# Fitting an antibody to a mixed surface on a Nitrosopumilaceae lyase

How does an antibody cover exposed hydrophobic side chains without stranding the polar groups between them? That is the problem posed by this site on a lyase from Nitrosopumilaceae, where strands and loops mix aromatic, aliphatic and charged residues. The sequence shown may be just one domain of the enzyme.

Target: MNGFLFLISLLVLSTGIAYAQPLDQIHSQITSNDDISAVIQLDWNYDELVKKYEIGCVSCIPNTSYFSTETSFNLKNVTAFPNSSYAMLYIIAYDSNDEIIDAKQILVDIKS

Starting antibody Fv: VH: EVKLQESGPSLVKPSQTLSLTCSVTGDSVTSDLWSWIRQFPGNRLEYMGFVIDGEDAHYNPSLKSRISITRDTSKNQYYLDLNSVTTEDTAVYYCANQQLEYWGQGTTVTVSS VL: DIELTQSPATLSVTPGNSVSISCRASQSIANARGDRLLFWYQQKSHESPRLLIKYVTLRESGIPSRFSGSGSGTDFTLSINSVETEDLAVYFCQQLNGFLATFGGGTKLEIK

Structure prediction before any mutation:
């Protein structure tokens, strides 16, 4: 068996890839609603830098927040702003030092 | 890059309606919620309200009977109408998105006889 | 009613020194009204406000690391380490209470 010397040229492609933030892509879906409130399923992408998330509702009274280590959350008792069909939620991402590294507000039409 | 630009009169007489326009560039007016804020002499800031999907708007209760905020998607603009103005409505008026991340330059409106 | 009280009203500092600006909410942020929904703005003379800090501690993109936020409940702080002459401005805290943005009265930072 003849030994052939392989010359493998490693081609390094320099791409202009923007670095994604932990919460750049959040998906929301209403899983149930009634005349008063909704249940909203939230999903987002995994990010290895995130230790935990805080999920809450800007439009709700009282405002209650929850912690989770998962990339999805089923948020219950979501209410809209007064005289509106829209609710506003928030998600905050914390790193291993409990420092906030990203945060987003999400507007959801809960009467659709 | 999102840019906001206020336009309208700089002088309005008492009892008239103040009408301002905000032109939005770099984003669609349908892609965010849009608000008006004013700053009185002496620096105090007051959030006036915001417009949602066309016909839904939410107002500071202190202004509720005098204020209207609307939008026009074909012009990529939104508007402030403030009725029955007094000298106490003299302020710098800013447009901004609801989360107050992007602000216009502000336009000074003086209410004077 | 939620009121935001900033102190001091005016602060004079020599460049290179550090300062802290206090923002105190009257009550309801501490009762799960989303105490994380507190923001800081810088306003230089003849300019519109500029967002510095989101969600108590998250610096906006392009904000120098000498600016930091901290706090919880009803007591919040903006810290400026090693103040520079360009930091001459009025600083405002702001919180979301439902759909209303409520602002503090402002703190004027003067440079000696």
């Amino acid at each position: 068996m003849n030994g052939f010397l392989f010359l493998i040229s490693l081609l390094v492609l320099s791409t202009g890839i923007a670095y994604a933030q932990p919460l750049d892509q959040i998906h929301s879906q209403i899983t149930s609603n009634d005349d008063i409130s909704a249940v909203i399923q939230l999903d987002w992408n995994y990010d290895e830098l995130v230790k935990k998330y805080e999920i809450g509702c800007v439009s709700c009274i009282p405002n209650t927040s929850y912690f989770s280590t998962e990339t999805s959350f089923n948020l219950k008792n979501v209410t809209a702003f007064p005289n509106s069909s829209y609710a506003m939620l928030y998600i905050i991402a914390y790193d291993s030092n409990d420092e906030i590294i990203d945060a987003k507000q999400i507007l959801v039409d809960i009467k659709s | 890059e999102v840019k906001l630009q206020e336009s309208g009169p700089s002088l309005v007489k008492p009892s008239q309606t103040l009408s301002l326009t905000c032109s939005v560039t770099g984003d669609s007016v349908t892609s965010d919620l849009w608000s008006w804020i004013r700053q009185f002499p002496g620096n105090r800031l007051e959030y006036m309200g915001f417009v949602i999907d066309g016909e839904d708007a939410h107002y500071n209760p202190s202004l509720k009977s005098r204020i209207s905020i609307t939008r026009d998607t074909s012009k990529n603009q939104y508007y402030l109408d403030l009725n029955s103005v007094t000298t106490e409505d003299t302020a710098v008026y800013y447009c901004a998105n609801q989360q107050l991340e992007y602000w216009g330059q502000g336009t000074t409106v003086t209410v004077s006889s | 009613d939620i009121e935001l009280t900033q102190s001091p009203a005016t602060l004079s500092v020599t460049p290179g020194n550090s300062v802290s600006i206090s923002c105190r909410a009257s009550q309801s942020i501490a009762n799960a009204r989303g105490d994380r929904l507190l923001f800081w703005y810088q306003q230089k003379s003849h300019e519109s406000p500029r967002l510095l800090i989101k969600y108590v501690t998250l610096r906006e993109s392009g904000i120098p690391s000498r600016f930091s936020g901290s706090g919880s409940g009803t007591d919040f702080t903006l810290s400026i380490n090693s103040v520079e002459t360009e930091d001459l401005a009025v600083y405002f805290c702001q919180q979301l209470n439902g759909f209303l943005a409520t602002f503090g009265g402002g703190t004027k930072l003067e440079i000696k």

All structures and binding effects here are computed, and none is measured. H: and L: mark the antibody's heavy and light chains, and residues without a prefix belong to the target. Numbering is sequential along each chain. Each variant is made from, and compared with, the best design so far.

## 1. L:Y55R

L:Y55, in CDR-L2, packs against A103 on a target strand. What happens when a long, positive side chain replaces its ring?

Prediction: The modelled interface deteriorates, and the variant has no reliable placement on the target. Flexible arginine may cover the small, nonpolar alanine less well than a flat ring does.

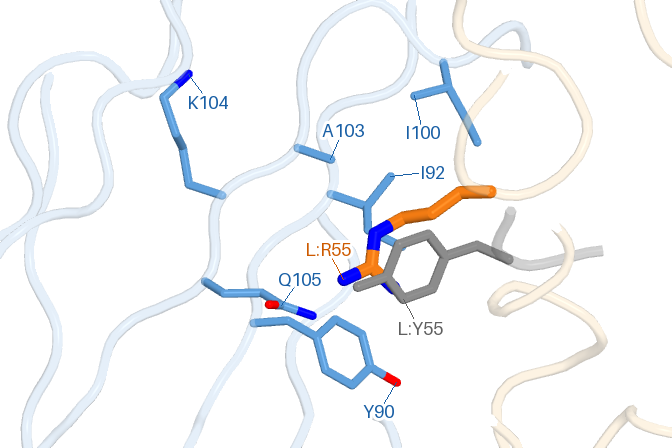
L:Y55R near I100, A103 and Q105, with the old side chain gray, the new one orange and target residues blue. These views use one predicted model apiece and draw its polar contacts as dashes; some don't hold up in repeat predictions, and the text doesn't count them.

## 2. L:L58T

In the same loop, L:L58 lies against I100, I101 and D102. How does the smaller, more polar threonine compare?

Prediction: The edit is predicted to impair binding, and the docking becomes uncertain. Threonine probably offers too little reach and nonpolar surface for the isoleucines.

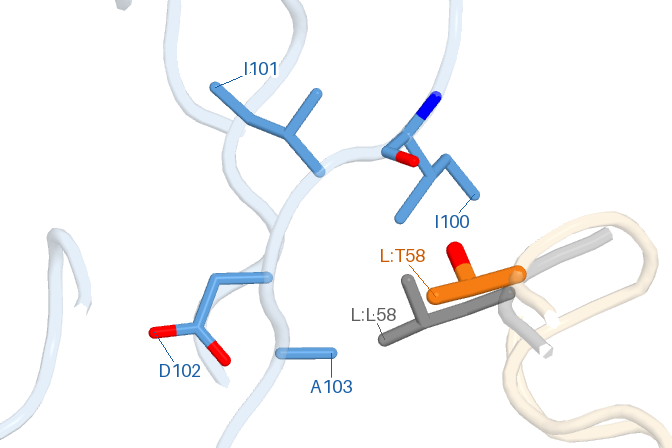
L:L58T beside I100, I101 and D102.

## 3. H:I52S, H:Q99Y and L:Y55L

H:I52 in CDR-H2 packs on Y86, H:Q99 in CDR-H3 on Q105, and L:Y55 on A103. What follows from changing them together?

Prediction: This variant is inferior by the score and lacks a dependable pose. Serine removes hydrophobic surface, tyrosine adds bulk and leucine replaces a ring, but their effects cannot be separated.

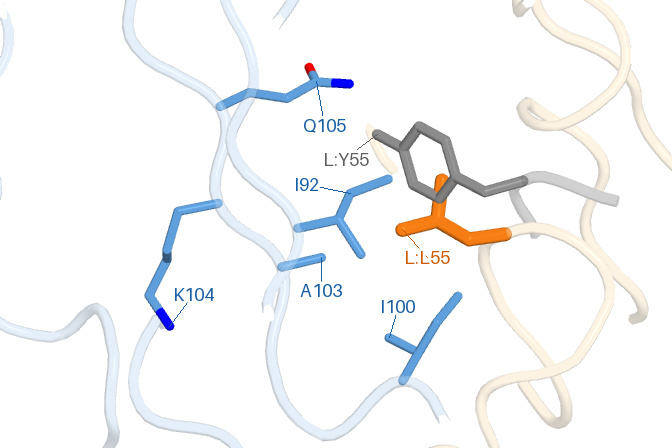
L:Y55L near I100, A103 and Q105.

## 4. L:L58I

Isoleucine is an isomer of the leucine that meets I100, I101 and D102. Does the position of the branch matter?

Prediction: The modelled interface deteriorates, leaving no trustworthy pose. Like threonine, isoleucine branches next to the backbone, which suggests that shape matters here as well as hydrophobicity.

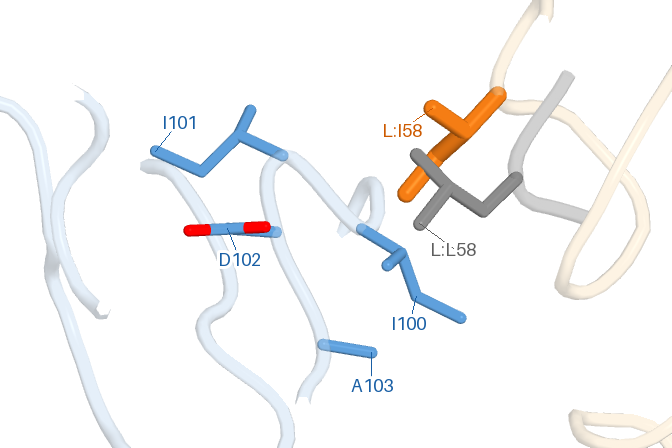
L:L58I beside I100, I101 and D102.

## 5. L:T57N

L:T57, also in CDR-L2, only grazes I100. What does an amide do in its place?

Prediction: The variant scores as inferior, with its placement unresolved. So light a contact does not explain the result, though threonine might help shape the loop.

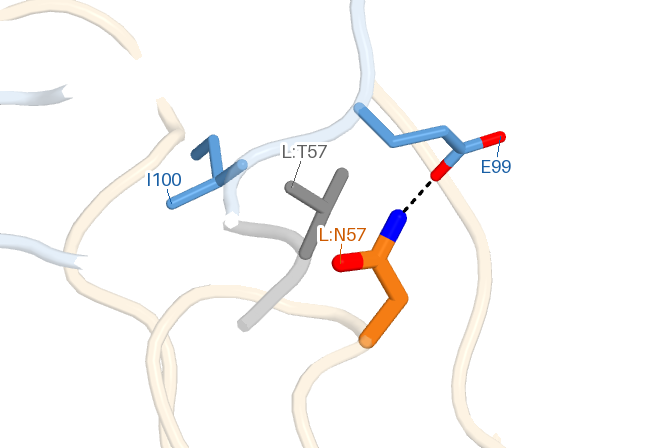
L:T57N near E99 and I100.

## 6. L:R36H

L:R36, in CDR-L1, forms a salt bridge with E54, packs on I92 and hydrogen-bonds to Y94. Can histidine fill these roles?

Prediction: Binding is predicted to suffer, and no convincing pose emerges. Histidine is shorter and mostly neutral, so it is unlikely to span I92 and still pair with the acid.

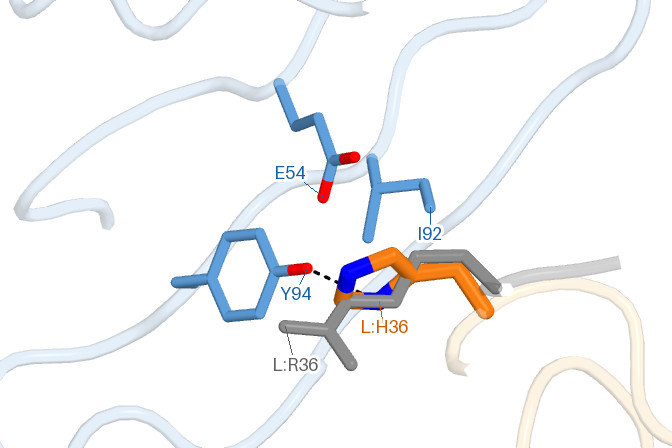
L:R36H among E54, I92 and Y94.

## 7. L:R33H

Nearby, L:R33 just brushes N63 in a target loop. How does the same substitution fare here?

Prediction: The modelled interface is about as good as before. Histidine lightly touches V58, N63 and Y90, apparently exchanging one marginal role for another. The edit is not kept.

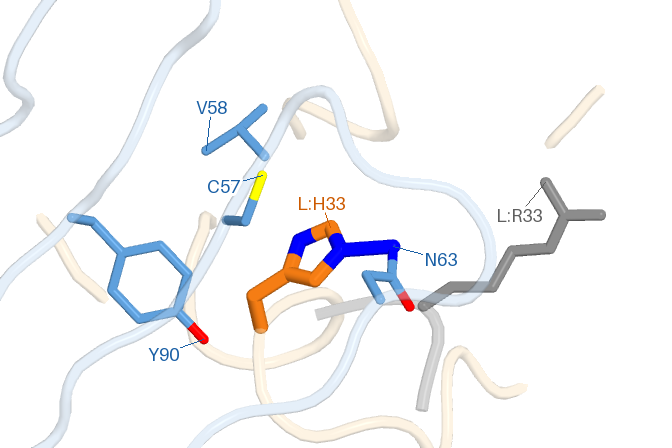
L:R33H near V58, N63 and Y90.

## 8. L:Y55Q

Glutamine is neutral and, like tyrosine, can form hydrogen bonds. Can it stand in for L:Y55 against A103?

Prediction: The edit is predicted to impair binding, and the complex cannot be modelled with confidence. Since arginine also loses, the missing ring is a likelier cause than charge alone.

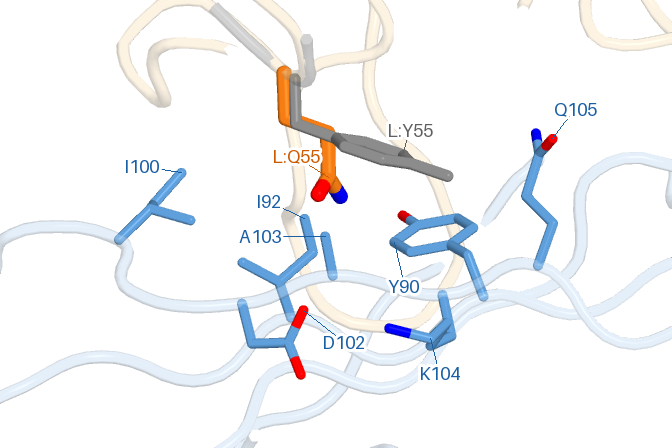
L:Y55Q near I100, A103 and Q105.

## 9. H:L33V, L:G34Y and L:Y55L

H:L33 in CDR-H1 packs on L107, L:G34 in CDR-L1 makes no lasting contact, and L:Y55 covers A103. What does this redistribution of bulk do?

Prediction: The result is inferior by the score, with no settled pose. The loss of the L:Y55 ring fits earlier variants, but shortening H:L33 or replacing a flexible glycine could also contribute.

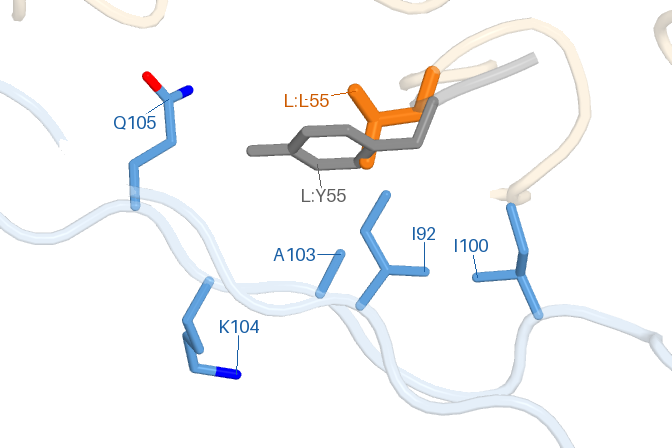
L:Y55L beside A103, K104 and Q105.

## 10. L:A32S

The backbone of L:A32, in CDR-L1, hydrogen-bonds to the backbone of N63. What difference does a side-chain hydroxyl make?

Prediction: The modelled interface improves greatly, and this variant becomes the best design so far. The pose shifts, leaving serine without a steady target contact. H:L33 and H:F50 now pack on F81, while H:I52 moves from Y86 to S84. The benefit may come from this reseating, although the contacts do not show how serine causes it.

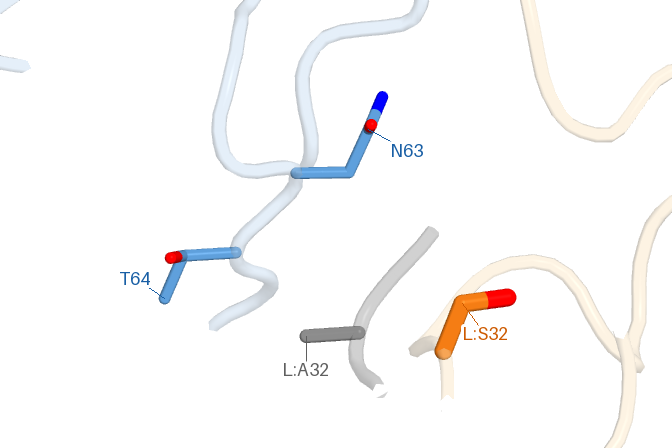
L:A32S near N63 and T64.

## 11. H:D32G, H:H58Q and L:L37F

In the shifted pose, H:D32 in CDR-H1 and H:H58 in CDR-H2 have no steady partners, and L:L37 in CDR-L1 only skims Q105. What comes of replacing them all?

Prediction: The edits are predicted to improve binding and are carried forward together. H:Q58 packs on F81 and hydrogen-bonds to the P82 backbone, L:F37 packs on Y90, and H:G32 grazes L107. Elsewhere, H:D53 gains a hydrogen bond to Y86, H:I52 trades S84 for Y86 and L107, and H:L33 leaves F81 and L107. An amide suits an exposed backbone and one ring suits another, but no single edit can be credited.

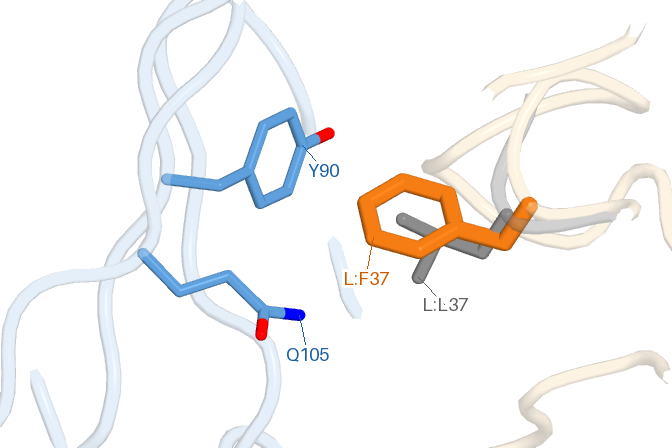
L:L37F near Y90 and Q105.

## 12. H:D56S, H:Q98V and L:S32F

H:D56 in CDR-H2 hydrogen-bonds to S84 and the S85 backbone. H:Q98 in CDR-H3 packs on M88, and L:S32 now hydrogen-bonds to N63. How does a less polar set compare?

Prediction: The modelled interface deteriorates. H:S56 bonds to the N83 backbone instead, H:V98 hardly reaches M88, and L:F32 packs on N63 without a hydrogen bond. H:D53 also loses its bond to Y86. New contacts, including those of H:L33 with F81 and L107, seem not to repay the disrupted polar network.

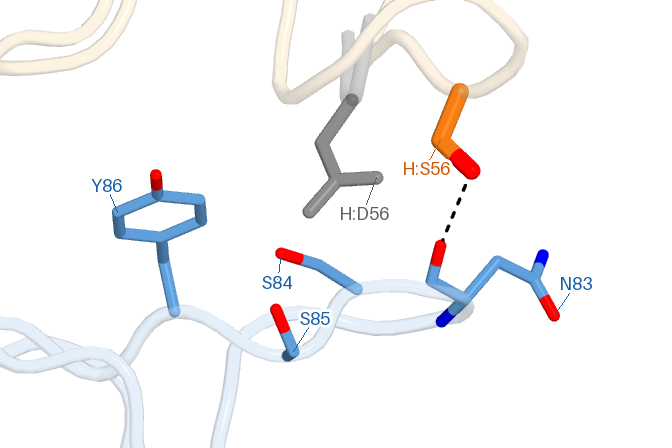
H:D56S beside N83, S84, S85 and Y86.

## 13. H:Q99G

H:Q99 now makes only glancing contact with Q105. What happens without its side chain?

Prediction: The variant is inferior by the score, although glycine still brushes Q105. The contacts offer no explanation, but glycine might loosen CDR-H3.

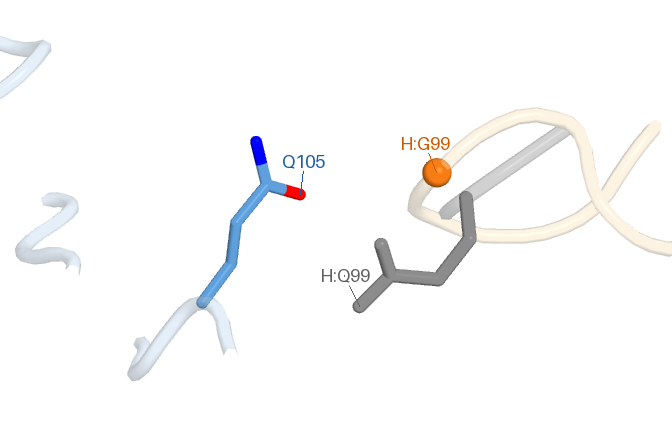
H:Q99G near Q105.

## 14. H:F50V, L:Y55W and L:L58M

H:F50 in CDR-H2 packs on F81, L:Y55 on A103, and L:L58 on I100, I101 and D102. How do different hydrophobic shapes fit?

Prediction: The combination is predicted to impair binding. L:W55 covers I100 and A103, but H:V50 loses F81 and L:M58 retains only I101. The pose shifts, gaining a salt bridge from L:R33 to E54 and losing the bond from H:D53 to Y86. Lost packing may outweigh the gains, and tryptophan's own effect remains unknown.

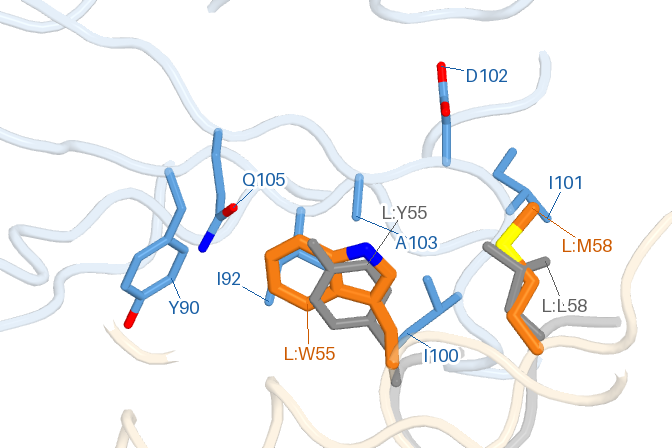
L:Y55W and L:L58M near I100, I101, D102 and A103.

## 15. L:R36Y, L:L96Q and L:F99L

L:R36 engages E54, I92 and Y94. In CDR-L3, L:L96 lightly touches V58 and Q105, while L:F99 packs on F81. What does this set of edits do?

Prediction: The modelled interface deteriorates as the pose shifts. L:Y36 keeps only I92, L:Q96 grazes M88 and Q105, and L:L99 packs on F81 and L107. H:F50 loses F81 as well. The missing salt bridge is a plausible cause, given the histidine variant, but it is not isolated here.

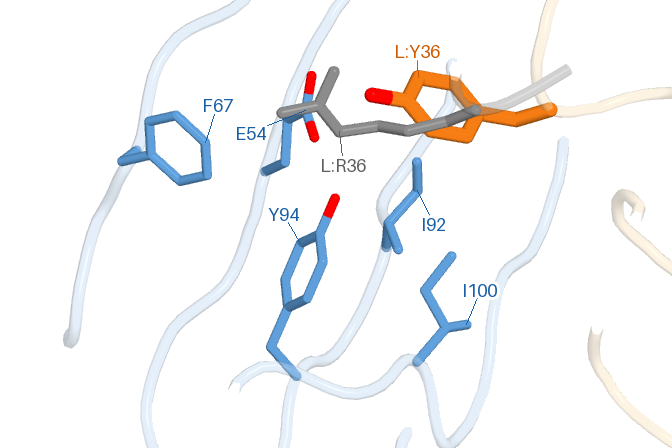
L:R36Y among E54, I92 and Y94.

## 16. L:Y55P

L:Y55 still rests on A103. How does proline's small, rigid ring compare with an aromatic one?

Prediction: This variant is far inferior by the score and has no credible pose. Proline probably both uncovers A103 and distorts the backbone of CDR-L2.

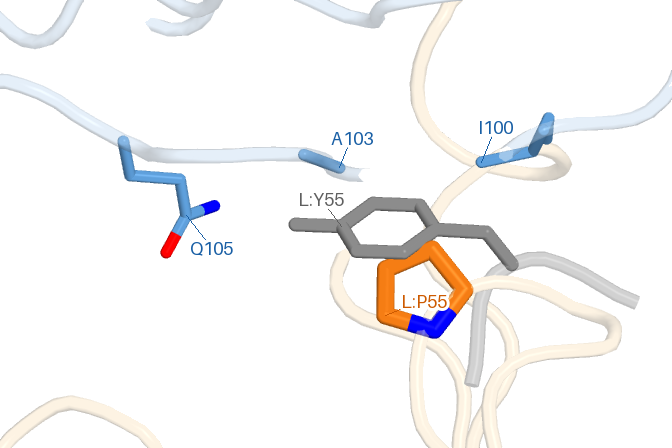
L:Y55P near I100, A103 and Q105.

## 17. L:L96Q

L:L96 makes only faint contact with V58 and Q105. What does glutamine do here as the sole edit?

Prediction: The edit is predicted to improve binding and is kept. L:Q96 hydrogen-bonds to Q105. L:Y55 now bonds to Q105 too, H:Q98 bonds to its backbone, and L:R36 adds packing on I100. An amide appears to suit this polar partner better than leucine does, a benefit that the accompanying edits obscured in variant 15.

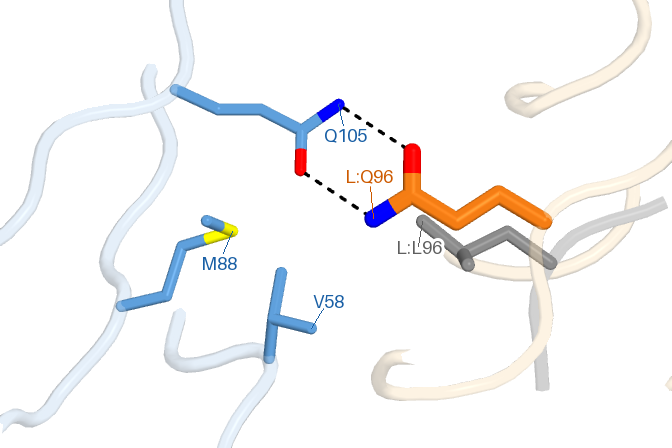
L:L96Q near V58, M88 and Q105.

## 18. H:D53L, L:Y55R and L:T57I

H:D53 in CDR-H2 packs on and hydrogen-bonds to Y86. L:Y55 covers A103 and bonds to Q105, while L:T57 grazes I100. What happens when all of them change?

Prediction: The modelled interface deteriorates sharply, and the antibody's placement becomes unreliable. Leucine's side chain cannot hydrogen-bond to Y86, and L:Y55R has already lost on its own, but each edit's share is unknown.

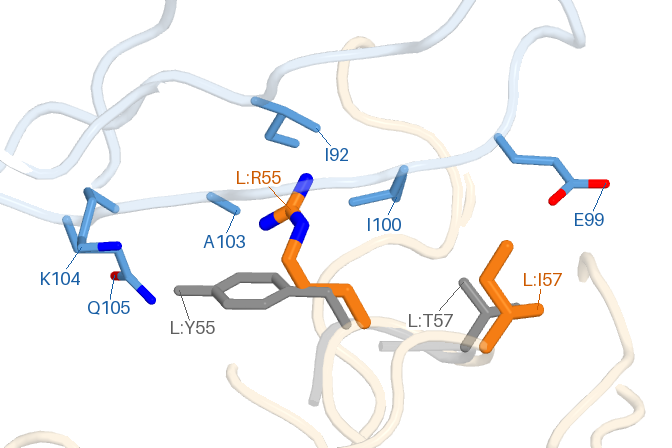
L:Y55R and L:T57I near I100, A103 and Q105.

## The resulting design

Variant 17 is the best overall, carrying H:D32G, H:H58Q, L:A32S, L:L37F and L:L96Q. It is far superior to the start by the score, and its interface is predicted with confidence.

Final sequence: VH: EVKLQESGPSLVKPSQTLSLTCSVTGDSVTSGLWSWIRQFPGNRLEYMGFVIDGEDAQYNPSLKSRISITRDTSKNQYYLDLNSVTTEDTAVYYCANQQLEYWGQGTTVTVSS VL: DIELTQSPATLSVTPGNSVSISCRASQSIANSRGDRFLFWYQQKSHESPRLLIKYVTLRESGIPSRFSGSGSGTDFTLSINSVETEDLAVYFCQQQNGFLATFGGGTKLEIK

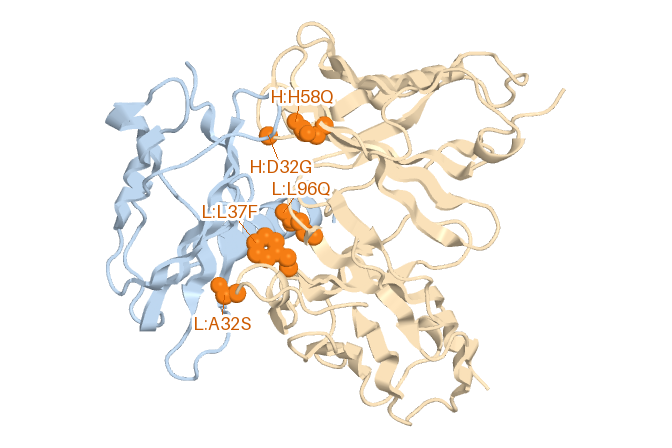
The final complex, with the target pale blue, the binder pale orange and side chains that differ from the start as orange spheres.

## What this target wants from a binder

Along the strands, the predictions favor packing combined with well-placed polar groups. L:R36 supplies both length and charge for E54, I92 and Y94. Tyrosine at L:55 covers A103 and bonds to Q105, while leucine at L:58 fits against I101 and D102. Glutamine at L:96 gives Q105 a further partner, and H:Q98 meets its backbone while packing on M88.

Around F81 and Y86, the favored design surrounds target rings with H:F50, L:F99 and H:I52, and offers hydrogen bonds from H:D53, H:D56 and H:Q58. L:F37 covers V58 and Y90. These residues were changed only in groups, so their individual worth is less certain. Serine is favored over alanine at L:32, probably through its effect on the pose.

The predictions argue against removing the aromatic ring at L:55, branching next to the backbone at L:58, or giving up arginine at L:36. They also caution against treating light contacts as free to change, since both L:T57N and H:Q99G impair the modelled interface.